The starting design was a 94-residue helical minibinder that lay with its first and third helices against its target, molybdopterin-guanine dinucleotide biosynthesis protein B from Pseudomonadota. Structures and outcomes here were all computed, with each effect on binding inferred from a model of the complex rather than measured.

Target sequence: MTKTKVIGIAGYSGSGKTTLISGLVKILNSFNIEAGTIKHTHHNLDIFPENHISDFLMNSGISEVMVANEEYFAITRLLGSKNASNVYEFINTRSSCDILLIEGFKHQPFPKIEIWNGSLQSVFLAAADPYIVAIAAKCIDHNKLPLGLNLKILDLDDHQAIAEFICCYSGLTIKEYEQV

Starting binder: MSEEFLQELLKILYVSIPTLLMIFAQYVDDPEDVKEKVKEFIKKIIKELAEIFGMSEEEQEELEYRSNLAIDVILEEMEEEIEEVIERKKRRRR

Structure prediction before any mutation:
């Protein structure tokens, strides 16, 4: 019933994924919708690289380290060989949000919005990834849109409209206030 | 056949591609051949689906085209992982 919703932000490198995610979180918060993010990366995951937490975990036999203060905490955990990098496993451990905005895990089967940022690239990811449900575009040439794809086209610069689409698609109610 | 049905078929094929790439990487010694083998396998599946659901030639060609794009995109994302599997297999044989 109170299942956390997910939607991905997909796009070619440098397309503005992080900028869009930041804008969407602000707007979703203004809708009284709690948003979190998941980012898949191939980089070292040390949030505090000077502490070498990743090396410590790999070398010591300790499987988890928590660092906390009065405001927040961070957990670094070895996944082990049993844990697949399945995005839904991460969602199940972080179900406190109303919606998770996912950057990465592109080959996994969750709904996504593709960012198209004025590129002369000839192929939209939506032609390949059937889980892309909309394209948020800047400077789009409508003649380059994938033919035969029935996708919503959103203005990449209109973060409000994209956030509203996400709520409608995900079945989230915007809880600002009731009008009289 | 509706675009919605074609999309549902493509979703089924799409989720299988990472697993197929990893499977063929274990049984094929050439990284460049993994892609061709997965495309050939998916093409055979699409041919069977076309017979079962009575798909037109245009629908079959569209599904194959989009599946091939998906294979290309996913392999590019998984290229290092695929190559590592092939290299480990070759080292174990030696």
């Amino acid at each position: 019933m109170t299942k956390t919703k997910v939607i991905g932000i997909a796009g070619y490198s440098g397309s503005g994924k992080t900028t869009l995610i930041s804008g969407l979180v602000k707007i979703l918060n203004s809708f009284n919708i709690e948003a979190g993010t998941i980012k898949h990366t191939h980089h070292n995951l040390d949030i505090f690289p000077e502490n070498h937490i990743s090396d410590f975990l790999m070398n010591s036999g300790i499987s988890e380290v928590m660092v906390a203060n009065e405001e927040y905490f961070a957990i670094t955990r070895l996944l082990g060989s049993k844990n697949a990098s399945n995005v839904y496993e991460f969602i199940n451990t972080r179900s406190s949000c109303d919606i998770l905005l996912i950057e990465g895990f592109k080959h996994q089967p969750f709904p996504k919005i593709e960012i198209w940022n004025g590129s002369l690239q000839s192929v939209f990811l939506a032609a390949a990834d059937p889980y892309i449900v909309a394209i948020a575009a800047k400077c789009i040439d409508h003649n380059k849109l994938p033919l035969g794809l029935n996708l919503k086209i959103l203005d990449l610069d209109d973060h409000q409209a994209i956030a509203e689409f996400i709520c409608c698609y995900s079945g989230l109610t915007i809880k600002e206030y009731e009008q009289v | 056949m509706s675009e919605e049905f074609l999309q549902e078929l493509l979703k089924i094929l799409y989720v299988s591609i990472p697993t197929l790439l990893m499977i063929f990487a274990q049984y094929v010694d050439d990284p460049e051949d993994v892609k061709e083998k997965v495309k050939e396998f998916i093409k055979k599946i699409i041919k069977e689906l076309a017979e079962i659901f009575g798909m037109s030639e245009e629908e079959q060609e569209e599904l194959e085209y989009r599946s091939n794009l998906a294979i290309d995109v996913i392999l590019e994302e998984m290229e290092e992982e695929i190559e590592e599997v092939i290299e480990r297999k070759k080292r174990r044989r030696r």

On helix 1, the binder's Y14 lay among the target's H107 and A128 through Y131, hydrogen bonding to D129 and the backbone of K106. Around it, the binder's L10, K11, V15 and P18 covered the target's P130, Y131, P109 and H107. On helix 3, the binder's L69, A70 and V73 gathered around the target's A128, while its I74 and E77 met the target's H107.

The Y14H variant's predicted affinity sank below that of the starting design. Histidine still touched the target's H107, D129 and P130, but it lost both of tyrosine's hydrogen bonds and the contacts with A128 and Y131. The binder's L69 also left the target's A127, though its Q7 reached P130. A smaller, more polar ring probably filled this site less well.

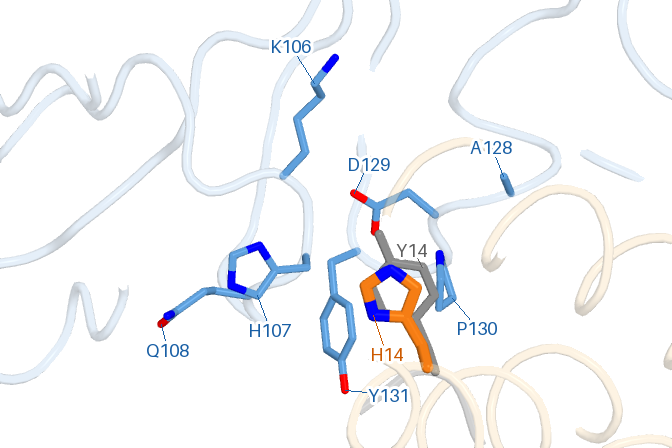
Y14H is shown with the target's K106, H107 and A128 through Y131, with the old side chain in gray, the new one in orange and target residues in blue. Throughout, dashed lines are the polar contacts of just the one model drawn; the discussion ignores those that don't recur across predictions.

The L69D change on helix 3 sharply decreased the binder's predicted affinity. Leucine had rested on the target's A127 and A128, and with aspartate the complex could not be modelled reliably. Alanine methyl groups offer nothing to compensate a carboxylate for lost water, which may explain the damage.

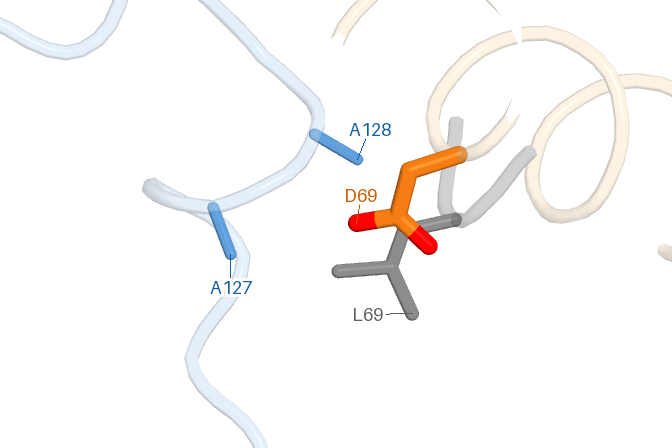
L69D is shown beside the target's A127 and A128.

Once Y14F was made, the binder was expected to grip the target more tightly than the starting design did. Phenylalanine gave up the same two hydrogen bonds as histidine, along with the A128 contact, yet it kept the target's H107, D129, P130 and Y131. Those bonds were evidently dispensable, and the site seemed to favor a large nonpolar ring. Y14F was carried forward as the running best.

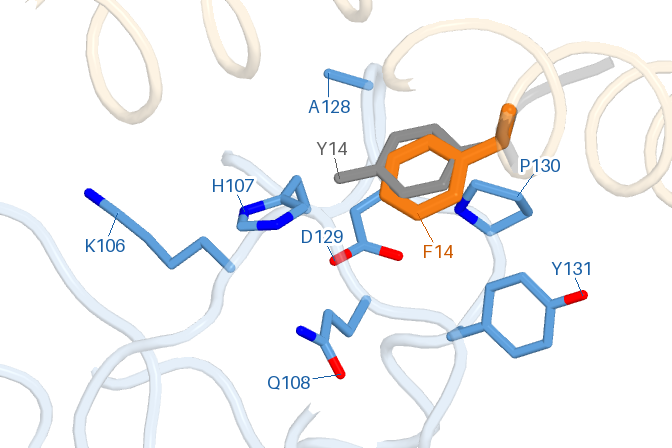
Y14F is shown among the target's K106, H107 and A128 through Y131.

I74T, on helix 3, came out as probably looser than the running best. Both side chains touched the target's H107, but in the variant the binder's E77 lost its packing and backbone hydrogen bond with the target's F105. The smaller, more polar threonine may have supported that stretch of interface less well.

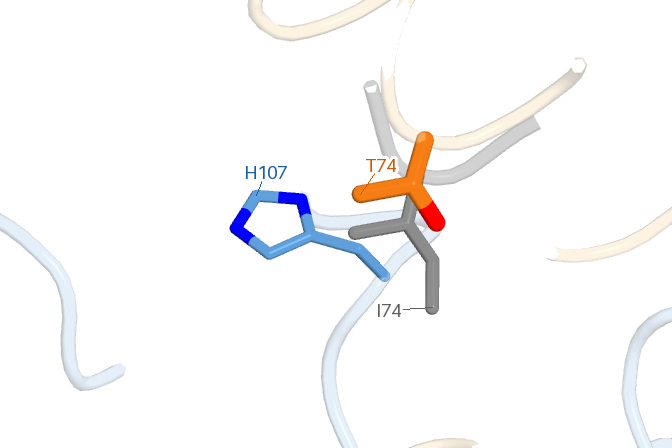
I74T is shown next to the target's H107.

Modelled affinity for the L10Y variant fell below the running best. Tyrosine kept leucine's helix 1 contact with the target's P130 and added a hydrogen bond to the backbone of A128, a residue that the binder's F14 and V73 now also touched. However, the binder's E3, P18 and L69 lost the target's G148, H107 and A128, respectively. The bulkier ring probably shifted the binder's seating, costing more than the new bond returned.

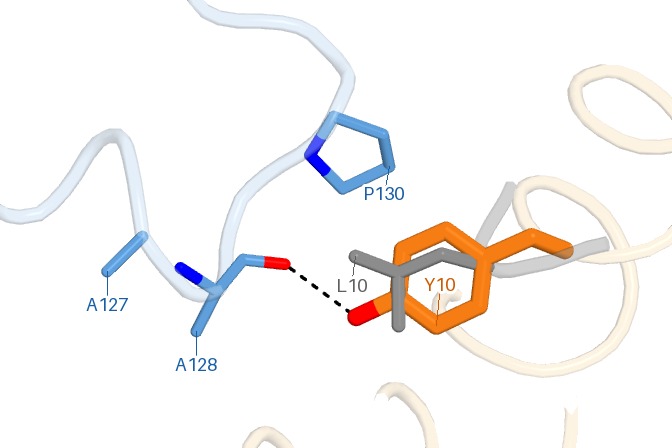
L10Y is shown with the target's A127, A128 and P130.

The F14I mutation greatly reduced predicted affinity. Phenylalanine had spanned the target's H107, D129, P130 and Y131, whereas isoleucine yielded no trustworthy binding arrangement. Being hydrophobic was apparently not enough here, and a short, branched side chain probably could not replace the ring's reach and flat face.

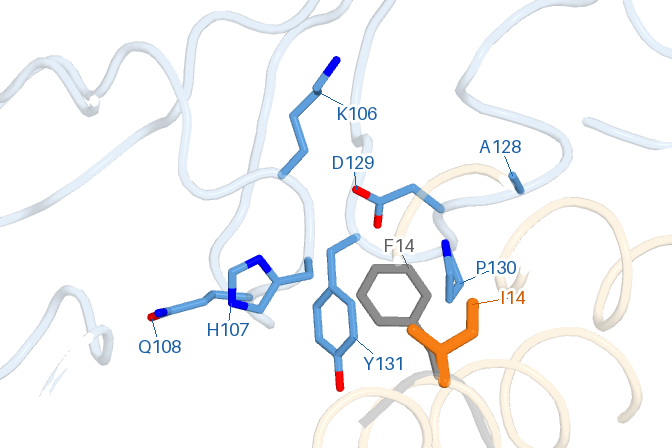
F14I, laid onto the earlier design's pose, is shown with the target's K106, H107 and A128 through Y131.

With E81Y, the binder was predicted to hold the target more loosely than the running best did. Glutamate, well along helix 3, had only grazed the target's S85, and tyrosine found no consistent partner. Elsewhere the binder's L69 gained the target's V123 and its E3 lost G148. These small shifts did not clearly explain the decline.

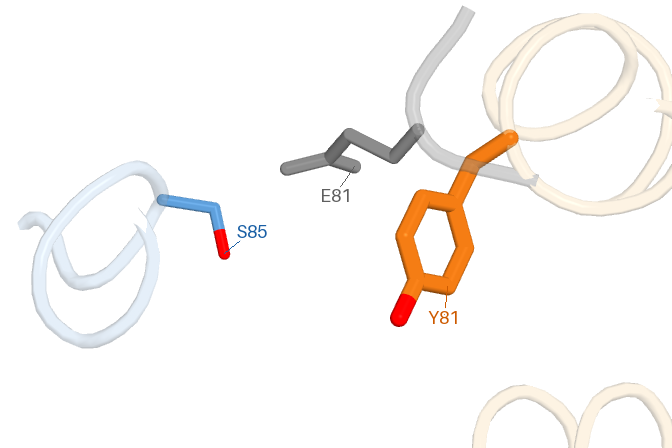
E81Y is shown near the target's S85.

E77D was computed to bind more tightly than the running best. Glutamate had hydrogen bonded to the target's backbone at F105, K106 and H107 and to the H107 side chain, while packing against all three residues. Aspartate kept the bonds to K106 and H107 and the packing on K106, so it did better with fewer contacts. Perhaps the shorter side chain presented its carboxylate to the loop with less strain or less flexibility to give up. E77D joined Y14F in the running best.

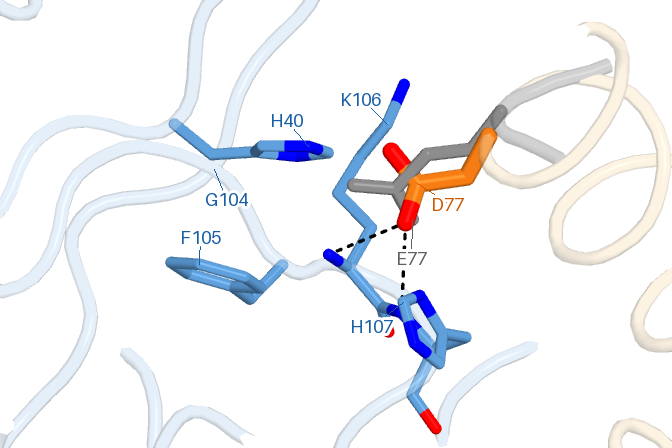
E77D is shown against the target's F105, K106 and H107.

Predicted affinity for the L69E variant dropped far below the running best. Leucine by then covered the target's V123, A127 and A128, and glutamate left the binder without a dependable docked position. Its extra length over aspartate did not help, suggesting that the trouble in both cases was putting a charge on a nonpolar patch.

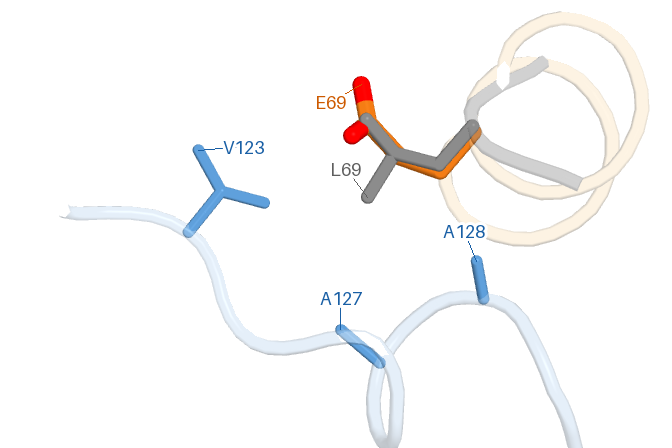
L69E is shown with the target's V123, A127 and A128.

The M78A change on helix 3 cut the binder's modelled affinity severely. Methionine had leaned on the target's H107, which alanine no longer held. The binder's neighboring D77 also lost its packing on the target's K106 and its backbone hydrogen bonds to K106 and H107. Methionine therefore seemed to steady the polar contacts beside it as well as supplying its own.

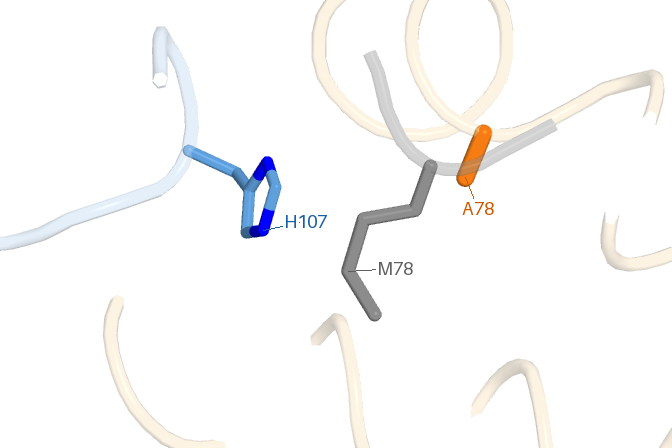
M78A is shown beside the target's H107.

Once R66K was made, the expected grip was much looser than that of the running best. Arginine, on helix 3, had brushed the target's A127, A128, L147 and L149, while lysine brushed only A127. The binder's D77 traded its backbone hydrogen bonds to the target's K106 and H107 for a salt bridge with K106, and its E81 lost a hydrogen bond to the target's S85. Since the charge was unchanged, arginine's broader end group may have helped seat the helix, though such light contacts hardly accounted for so large a loss.

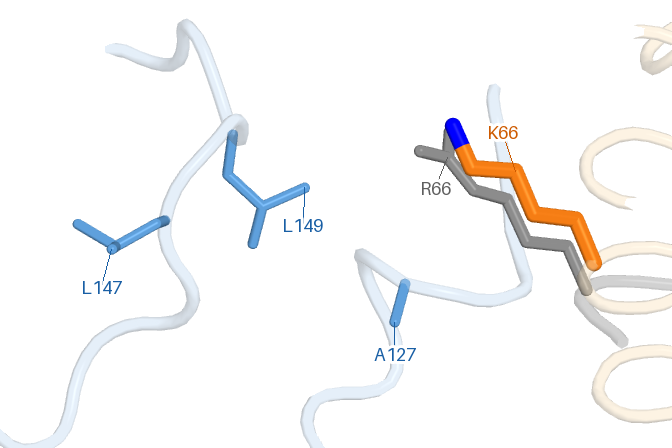
R66K is shown with the target's A127, L147 and L149.

V73Y came out as probably tighter than the running best. Valine, on helix 3, had only skimmed the target's L125 and A128. Tyrosine packed against both, reached K106 and D129, and hydrogen bonded to D129, while the binder's E76 gained a salt bridge with the target's K106. The ring appeared to fill unused space, with a polar partner available for its hydroxyl. V73Y was kept alongside Y14F and E77D.

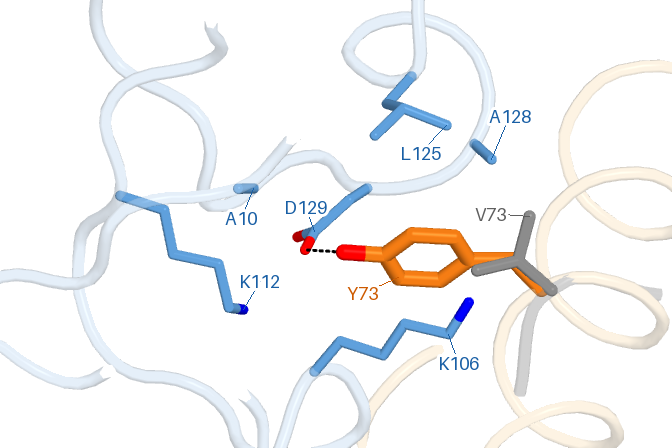
V73Y is shown among the target's K106, L125, A128 and D129.

The V85A variant's predicted affinity stayed about level with the running best. Neither valine nor alanine made lasting contact with the target from this spot late in helix 3, so the interface probably had little to lose. The mutation was not kept.

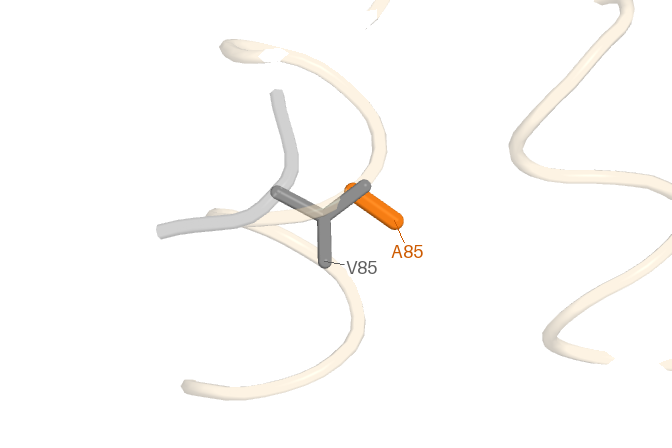
V85A is shown with no target residue close enough to be drawn.

The Q7L change on helix 1 left modelled affinity essentially unaltered. Glutamine had touched the target's L149, leucine touched P130 instead, and the binder's R66 gained hydrogen bonds to the target's backbone at A126 and A127. The rearrangement looked like an even trade, and the running best stood.

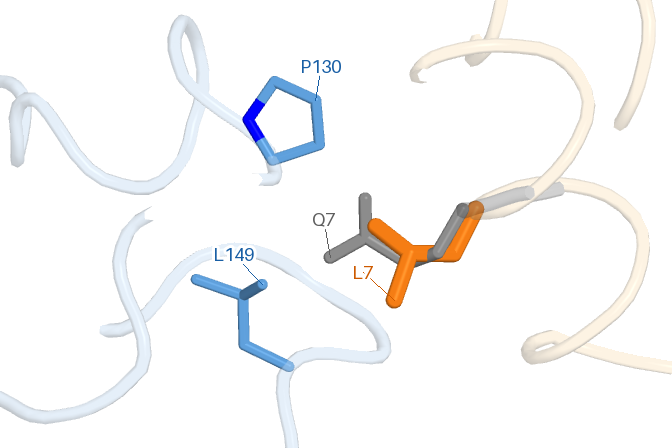
Q7L is shown with the target's P130 and L149.

With A70F, the binder was predicted to grip far more weakly than the running best did. Alanine, on helix 3, had sat just within reach of the target's A128, and the much larger ring made only glancing contact with K106, H107 and A128. The binder's F14 gained the target's Q108 and P109, and its R66 gained A127, but its V15 lost P109 and Y131 and its L69 lost A127. The ring probably crowded an already occupied region and displaced its neighbors.

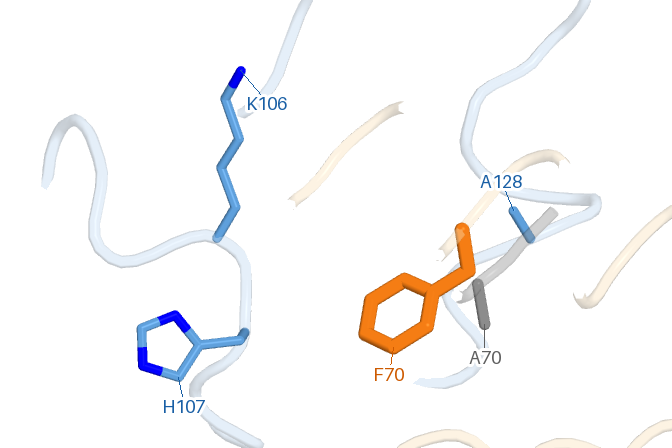
A70F is shown with the target's K106, H107 and A128.

The best design overall combined Y14F, V73Y and E77D. Its complex was modelled with confidence, and its predicted binding was far better than that of the starting design.

Final binder: MSEEFLQELLKILFVSIPTLLMIFAQYVDDPEDVKEKVKEFIKKIIKELAEIFGMSEEEQEELEYRSNLAIDYILEDMEEEIEEVIERKKRRRR

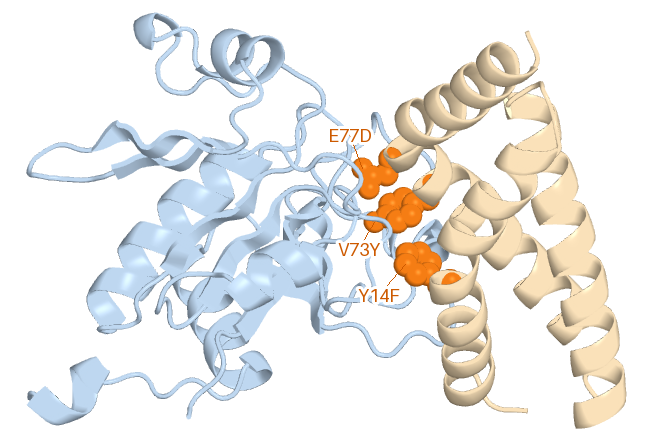
The whole final complex is shown with the target in pale blue, the binder in pale orange and the side chains that differ from the start as orange spheres.

Taken together, the predictions favored a binder that held both the target's F105 to P109 loop and its L125 to Y131 stretch. The main supports were phenylalanine at binder position 14, against the target's H107 and D129 through Y131, and tyrosine at 73, reaching from K106 to D129. They also favored aspartate at binder position 77 to hydrogen bond with the target's K106 and H107, flanked by sizeable nonpolar residues such as the binder's I74 and M78. The target's A127 and A128 were best met by leucine at binder position 69, with a small residue at 70 and arginine retained at 66.

The models argued against acids at binder position 69, histidine or isoleucine at 14, smaller side chains at 74 and 78, lysine at 66, and the aromatic rings tried at 10, 70 and 81. Positions 7 and 85 each tolerated the one substitution tested. Extra bulk was predicted to pay only where there seemed to be room for it, and an additional hydrogen bond was no guarantee of a better fit.